Changing a nanobody against the RNA-binding protein KhpA, swap by swap

Target, KhpA (possibly a single domain of it): MTMKMLVETIVKPLVDHPGDVKVTQELCNGEIKYRLTVHPEDVGKVIGKQGKVAKAIRMLLYSVGHHNDENVTLEIQ

Starting nanobody: QVQLQESGGGLVQAGGSLRLSCAASGRSFIILKMGWYRQAPGKERELVATIHLLGTTKYADSVRGRFTIARDNAKNTVYLQMNSLNPEDTAVYYCNALVLLIKLKEVADYWGQGTQVTVSS

Predicted complex (target, then binder):
Amino acid sequence: MTMKMLVETIVKPLVDHPGDVKVTQELCNGEIKYRLTVHPEDVGKVIGKQGKVAKAIRMLLYSVGHHNDENVTLEIQ
Amino acid sequence: QVQLQESGGGLVQAGGSLRLSCAASGRSFIILKMGWYRQAPGKERELVATIHLLGTTKYADSVRGRFTIARDNAKNTVYLQMNSLNPEDTAVYYCNALVLLIKLKEVADYWGQGTQVTVSS
């Protein structure tokens, strides 16, 4: 299972438009940047109350990235 | 809601082994991370081991090489195999799960009630 698949597995059950969920990755200056795009009406669902869902997703990506000696970030759009 | 049920604790002689289990049950949830913490009398609760949804593990230095955490995703269960136990491992061991509640779009930590592990010399 890839980090893209991890993000998709977490996000798709949360949203009303799972078909619009897209995760891309980009290597930028030694950093792996993951970009999550969802339907505009679903952005709040992915962020969650007080940003707690987004924070949890970022914590998982950061922990997995650190384990692999990778600098990883997540942007949610 | 999610409930955590722990099992496998008890009394064991030094050099022995125990296997702890923790099963999560409930509706409409995803377990993002599960793990074990422990608390000895007069000490603060400390991390023992964690395992993330992707299978990435982390161990406290004091248990690395002796303890193994494993996850059965189909059963939402985490196991802690504890080998080469010594008296310093005596503590209450707590299961913890970081859970995404799908319908509420919320993240919550759940804790078990704890299970005593006693290692006699």
């Amino acid at each position: 299972m890839t980090m893209k698949m991890l993000v998709e597995t977490i996000v798709k059950p949360l949203v009303d438009h799972p078909g619009d969920v897209k995760v891309t990755q980009e290597l930028c200056n030694g950093e792996i940047k993951y970009r999550l795009t969802v339907h505009p009406e679903d952005v709040g669902k992915v962020i969650g109350k007080q940003g707690k869902v987004a924070k949890a997703i970022r914590m998982l990506l950061y922990s997995v990235g650190h384990h692999n000696d990778e600098n990883v970030t997540l942007e949610i759009q | 809601q999610v409930q955590l049920q722990e099992s496998g604790g008890g009394l064991v002689q030094a050099g022995g082994s125990l296997r702890l289990s923790c099963a999560a049950s409930g509706r409409s949830f995803i377990i993002l991370k599960m793990g074990w913490y422990r608390q000895a009398p007069g000490k603060e609760r400390e991390l023992v081991a964690t395992i993330h949804l992707l299978g990435t593990t982390k161990y406290a230095d004091s248990v690395r090489g002796r303890f193994t955490i494993a996850r059965d995703n189909a059963k939402n269960t985490v196991y802690l195999q504890m080998n080469s136990l010594n008296p310093e491992d005596t503590a209450v061991y707590y299961c913890n799960a970081l859970v995404l509640l799908i319908k509420l779009k919320e993240v919550a930590d759940y804790w078990g009630q704890g299970t005593q592990v006693t290692v006699s010399s």

The site on KhpA is mostly helical. It includes the hydrophobic residues L6, I10, P13, L14, V53, A56, L60 and V64, the polar T9, S63 and H67, and the lysines K45 and K52, with M1, G48 and K49 in loops. Nothing here comes from a binding experiment: every structure and every effect is a prediction.

Residues are numbered sequentially along each chain, not by an antibody scheme. All swaps are in the nanobody, and each mutant is made from and compared with the best design so far, called the working design.

The first swap is L104E in CDR3, and the mutant outperforms the starting nanobody in silico. The starting nanobody cannot be placed on the target with confidence, whereas the mutant can. Yet E104 has no consistent contact with KhpA, so contacts do not explain the gain. One possibility is that a charged side chain suits an exposed position better than leucine and helps the loop settle. L104E is carried forward.

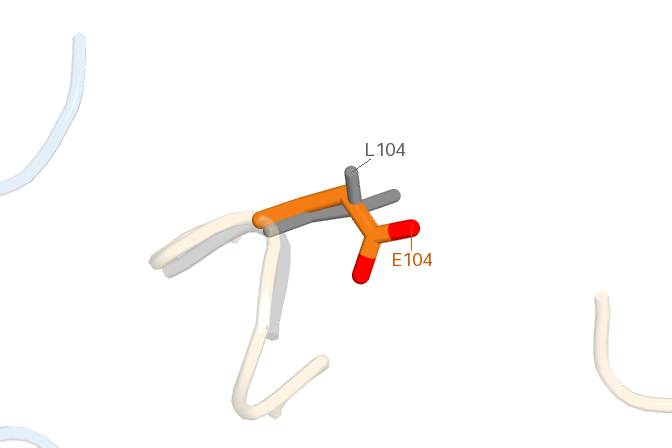
L104E is shown with the old side chain in gray and the new one in orange; target residues, blue in these close-ups, are too distant to appear here. Only one of the repeated predictions is pictured each time, with dashes for its possible hydrogen bonds; the text counts only contacts that most of the models share.

Next come L32E in CDR1 and L100N and K105N in CDR3, and predicted affinity is far lower. In the working design, L32 rests against the target's I10 and L60, L100 against its L14 and V53, and K105 against its L14 and K45. The mutant has no dependable placement. Charged and polar groups are probably poor partners for these largely oily surfaces, though the three swaps cannot be judged separately.

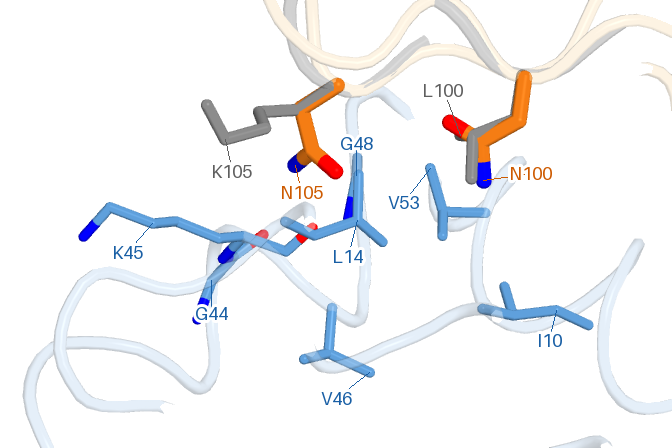
K105N and L100N are overlaid on the earlier design's pose, near target residues I10, L14, K45 and V53.

With T56G in CDR2, the modelled interface deteriorates sharply. T56 lies against the target's H67, and with glycine in its place the binding mode becomes uncertain. Glycine removes the side chain and frees the backbone, so the cost could come from the lost contact, a looser loop or both.

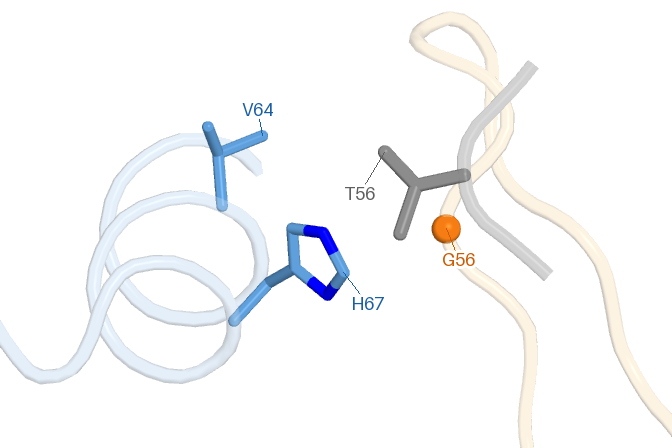
T56G is shown beside target residues V64 and H67.

The swap L32G in CDR1 gives a far poorer predicted binder. Leucine bridges the target's I10 and L60, which glycine cannot do, and again no reliable complex emerges. As the only change in this mutant, it shows that the working design depends on L32, probably for its hydrophobic bulk.

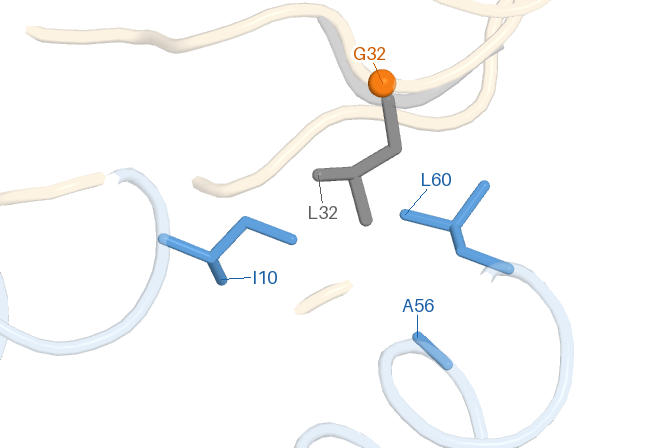
L32G is overlaid on the earlier design's pose, with target residues I10, A56 and L60.

For L98F in CDR3, the predicted effect is positive. L98 only grazes the target's M59, while F98 sits against its A56. Alanine's small side chain leaves room on the face of a helix, and the larger ring plausibly fills it. The gain comes even though the nanobody's V107 loses touch with target V53. F98 joins the working design.

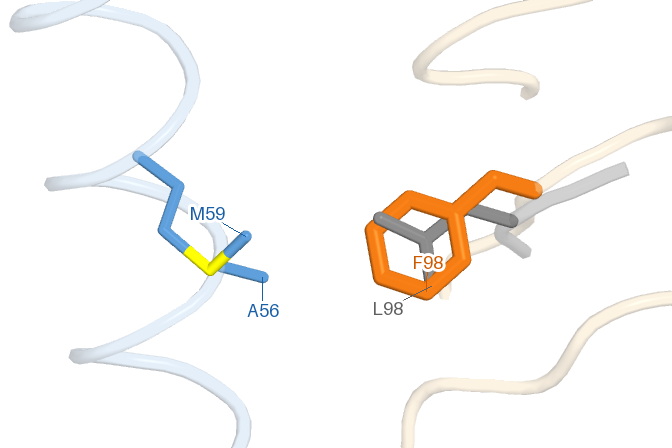
L98F is shown with target residues A56 and M59.

K105Y, also in CDR3, leaves predicted affinity about the same. Tyrosine keeps lysine's contacts with the target's L14 and K45, and its backbone forms a hydrogen bond with the backbone of target K49. Meanwhile the nanobody's E106 no longer lies against that lysine, so the gain and loss may offset each other. The working design keeps K105.

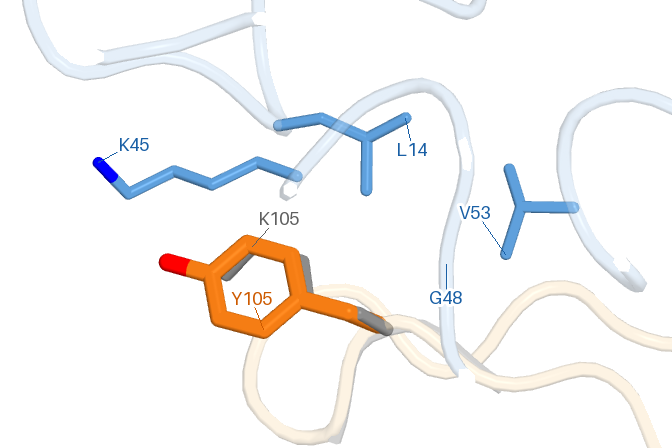
K105Y is shown among target residues L14, K45, G48 and V53.

Combining T56V in CDR2 with K105Y and E106D in CDR3 yields a better predicted binder. Valine has threonine's shape with a methyl in place of the hydroxyl, and it reaches the target's V64 as well as H67. Y105 makes the same contacts as it does alone. The shorter D106 still lies against target K49, but the salt bridge moves from K49 to target K52. The nanobody's V107 also regains target V53. Since K105Y alone is neutral, the gain probably involves one or both of the other swaps. All three are kept.

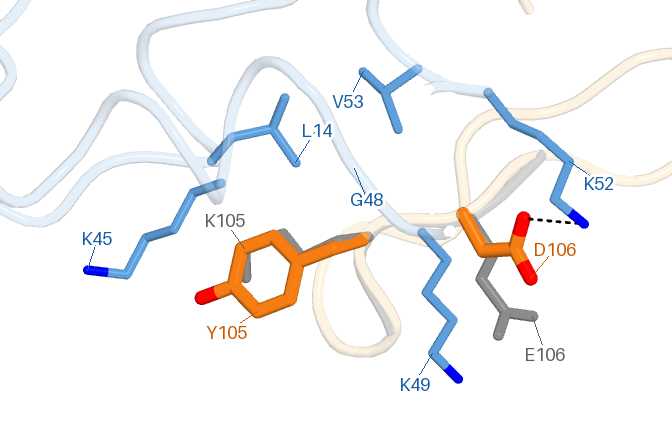
K105Y and E106D are shown with target residues L14, K45, K49 and K52.

H52M in CDR2 makes little difference in silico. Histidine touches the target's L60, and the flexible methionine touches both L60 and S63. The added contact with a small polar residue brings no evident benefit, and H52 stays.

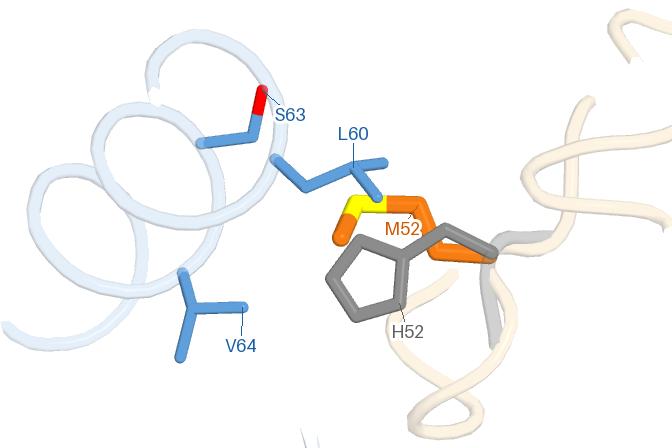
H52M is shown next to target residues L60, S63 and V64.

When I31P in CDR1 is combined with H52L and L54P in CDR2, the modelled interface improves. Position 31 has no lasting contact with the target before or after. L52 takes over histidine's place on target L60, a natural hydrophobic pairing, and P54 keeps target L6 but gives up V64. The nanobody's L32 also loses target L60, and its L53 loses target I10. A shrinking set of contacts does not account for the gain. The prolines may stiffen their loops in a useful shape, or leucine may suit its partner better, but no swap is isolated. All three enter the working design.

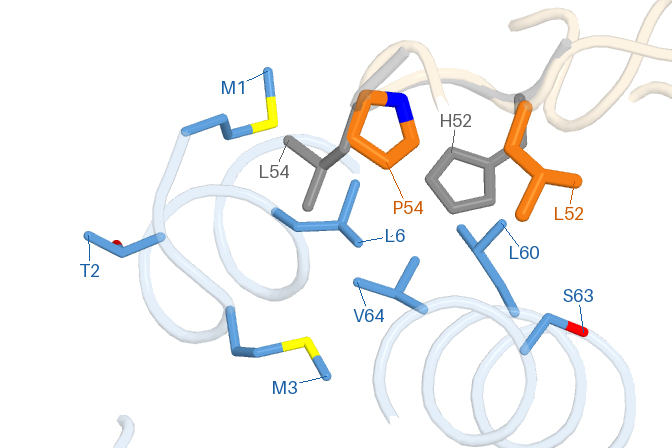
L54P and H52L are shown with target residues including L6, L60, S63 and V64.

The mutant P54W, in CDR2, underperforms in silico. Where proline touches the target's L6, tryptophan spreads across M1, M5 and L6, and the nanobody's L32 recovers target L60. The extra contact does not pay, perhaps because the large ring fits awkwardly or because the loop loses proline's restraint. P54 is retained.

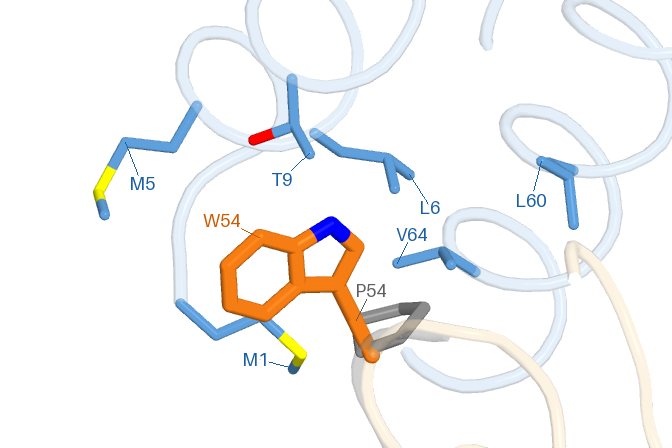
P54W is shown with target residues including M1, M5 and L6.

With L52R in CDR2, predicted affinity is lower. Arginine still lies against the target's L60, and the nanobody's P54 and I102 pick up target V64 and L14, respectively. The contacts alone therefore do not explain the drop. A likely cost is placing a charge beside a hydrophobic residue with no salt bridge to compensate. L52 stays.

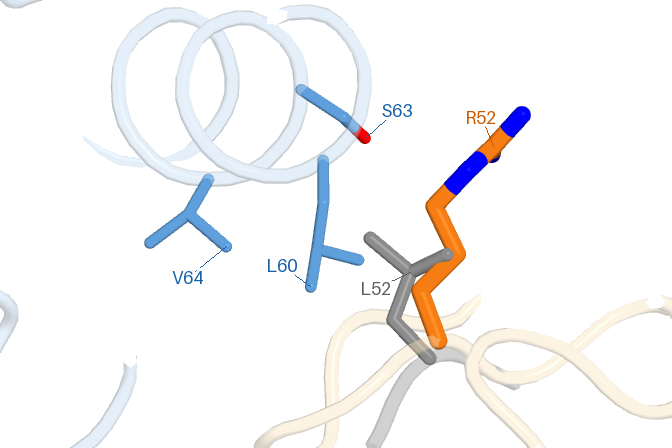
L52R is shown beside target residues L60, S63 and V64.

Another mutant carries I30V in CDR1 with F98K and V107M in CDR3, and the predicted effect is strongly negative. I30 just brushes the target's T9 and P13, and valine makes no sustained contact. K98 loses phenylalanine's hold on target A56. M107 keeps target K52 but trades V53 for A56. Given the earlier gain from L98F, losing the ring is a reasonable suspect, although the other swaps may contribute. None is adopted.

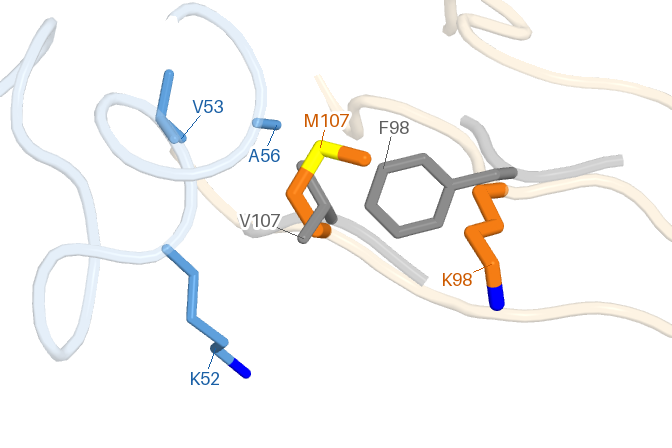
V107M and F98K are shown with target residues K52, V53 and A56.

After L100P in CDR3, the design is a much poorer predicted binder. Leucine spans the target's L14 and V53, while proline reaches only L14. The change spreads along the loop, with Y105 losing target L14, D106 losing target K49 and V107 losing target K52. Gains by L32 on target L60 and P54 on target V64 do not make up for it. Proline probably both shortens a key hydrophobic contact and distorts CDR3, and L100 remains.

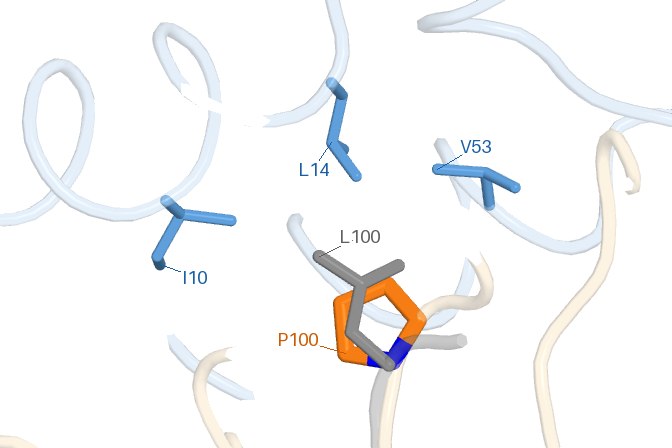
L100P is shown among target residues I10, L14 and V53.

Y105F in CDR3 performs about as well as the working design in silico. Phenylalanine keeps the contacts with the target's L14 and K45 and the backbone hydrogen bond to its K49, so tyrosine's hydroxyl appears dispensable. Elsewhere, L32 gains target L60 and V107 loses target V53. Y105 is kept.

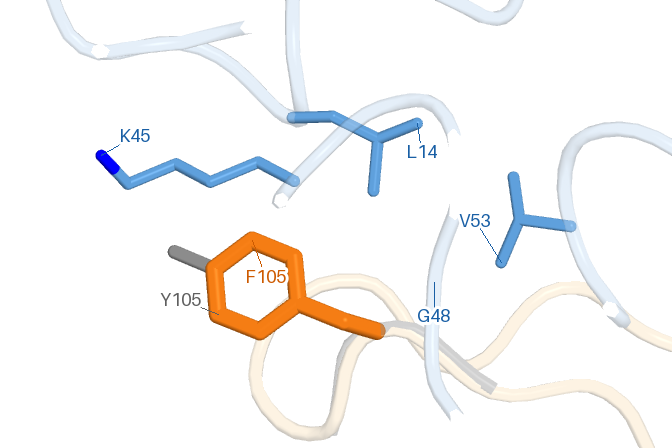
Y105F is shown with target residues L14, K45, G48 and V53.

With L52H and V56I in CDR2 and Y105R in CDR3, the modelled interface deteriorates. H52 still touches the target's L60, and I56 touches V64 and H67, where valine by now touches only H67. R105 keeps the backbone bond to target K49, but hydrogen-bonds to the backbone of target L14 instead of resting on that residue, and brings its positive charge near target K45. V107 loses target K52 and V53. Repulsion could contribute, but lysine at 105 did about as well as tyrosine earlier, so charge alone is an incomplete explanation. The swaps are set aside without a single culprit.

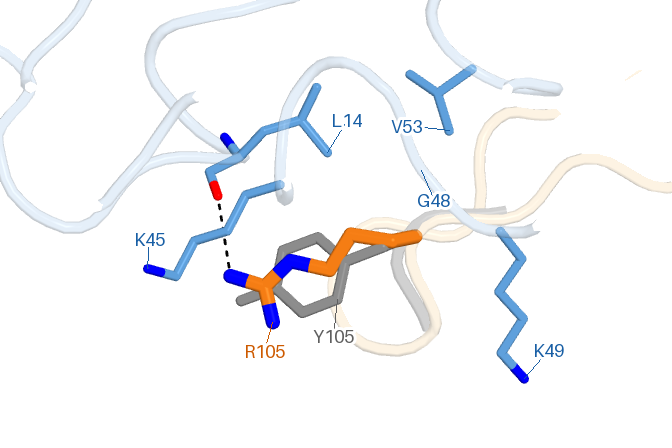
Y105R is shown with target residues including L14, K45 and K49.

For I30F in CDR1, L52Q in CDR2 and Y105I in CDR3 together, predicted affinity is much lower. F30 reaches the target's I10, and Q52 adds a hydrogen bond to target S63 while staying on L60. However, I105 retains only target K45, losing L14 and the backbone bond to K49. P54 also loses target L6, and D106 loses target K49. The branched isoleucine may fit poorly where a longer or flatter side chain lies well, but its share of the loss is unknown. The working design is unchanged.

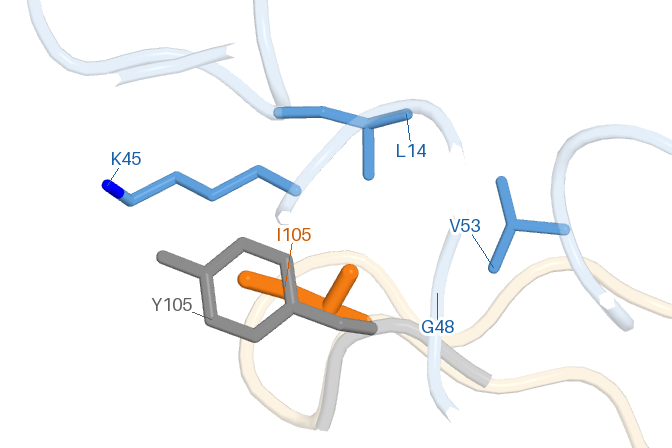
Y105I is shown among target residues L14, K45, G48 and V53.

The predicted effect of Y105H in CDR3 is neutral. Histidine preserves the contacts with the target's L14 and K45 and the backbone bond to its K49, suggesting that a smaller, more polar ring serves about equally well. Y105 stays in place.

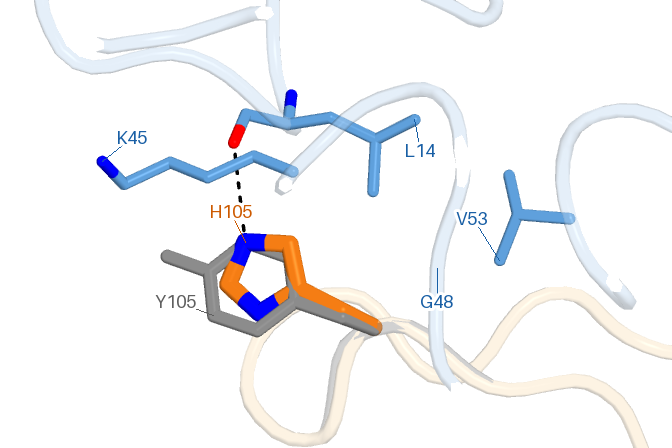
Y105H is shown next to target residues L14, K45, G48 and V53.

D106N in CDR3 leaves predicted affinity essentially unchanged. Asparagine, similar in size but uncharged, stays against the target's K49 and gives up the salt bridge to its K52. That bridge seems to add little, as is common for charge pairs exposed to water. D106 is retained.

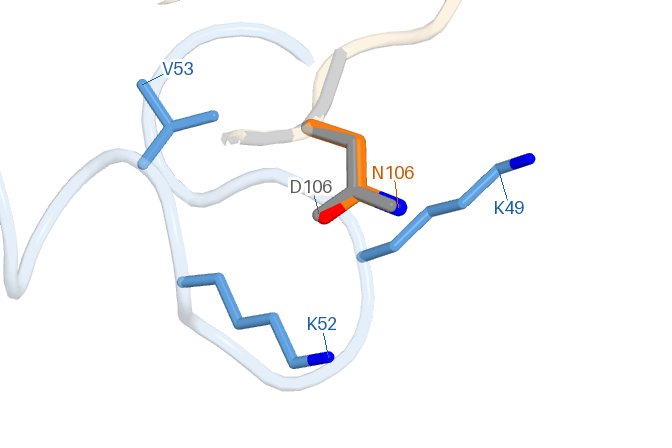
D106N is shown with target residues K49, K52 and V53.

The best design overall carries I31P, H52L, L54P, T56V, L98F, L104E, K105Y and E106D. It is a far better predicted binder than the starting nanobody, and its interface is modelled with confidence.

Final nanobody: QVQLQESGGGLVQAGGSLRLSCAASGRSFIPLKMGWYRQAPGKERELVATILLPGVTKYADSVRGRFTIARDNAKNTVYLQMNSLNPEDTAVYYCNAFVLLIKEYDVADYWGQGTQVTVSS

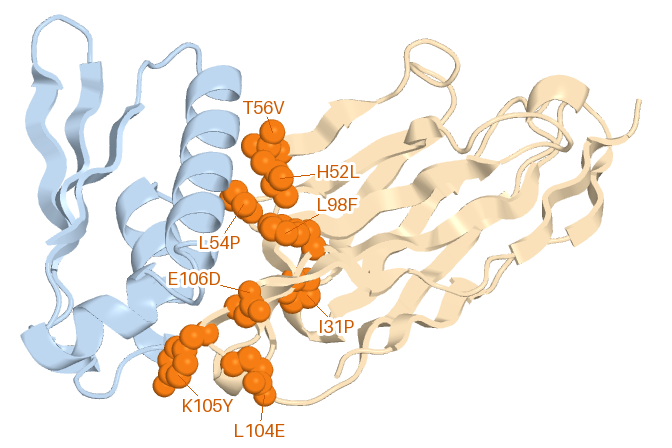
The whole final complex is shown with the target in pale blue, the nanobody in pale orange and the side chains that differ from the start as orange spheres.

Against KhpA, the predictions favor hydrophobic side chains fitted to the target's helices. The clearest cases are the nanobody's L32 on target I10, F98 on target A56 and L100 across target L14 and V53. In CDR2, they favor L52 on target L60, L53 and the compact P54 on target L6, and a small branched residue such as V56 on target H67, although the swaps at 52, 54 and 56 were gains only as parts of combinations. The nanobody's I102 on target P13 and V107 on target K52 and V53 complete the surface.

Near the target's lysines, the predictions allow more choice. Nanobody position 105 accepts tyrosine, phenylalanine or histidine, each lying on target L14 and K45 with a backbone bond to K49, and lysine did comparably in an earlier design. Position 106 accepts aspartate or asparagine, while 104, which makes no lasting target contact, does better with glutamate than leucine.

The predictions argue against glycine at nanobody positions 32 and 56, proline at 100, arginine at 52 and tryptophan at 54. Less certainly, because they appear only in combinations, they also disfavor charged or polar replacements for L32, F98 and L100, and arginine or isoleucine at 105. An added contact or hydrogen bond is not enough to raise predicted affinity, and keeping the central hydrophobic contacts appears to matter more.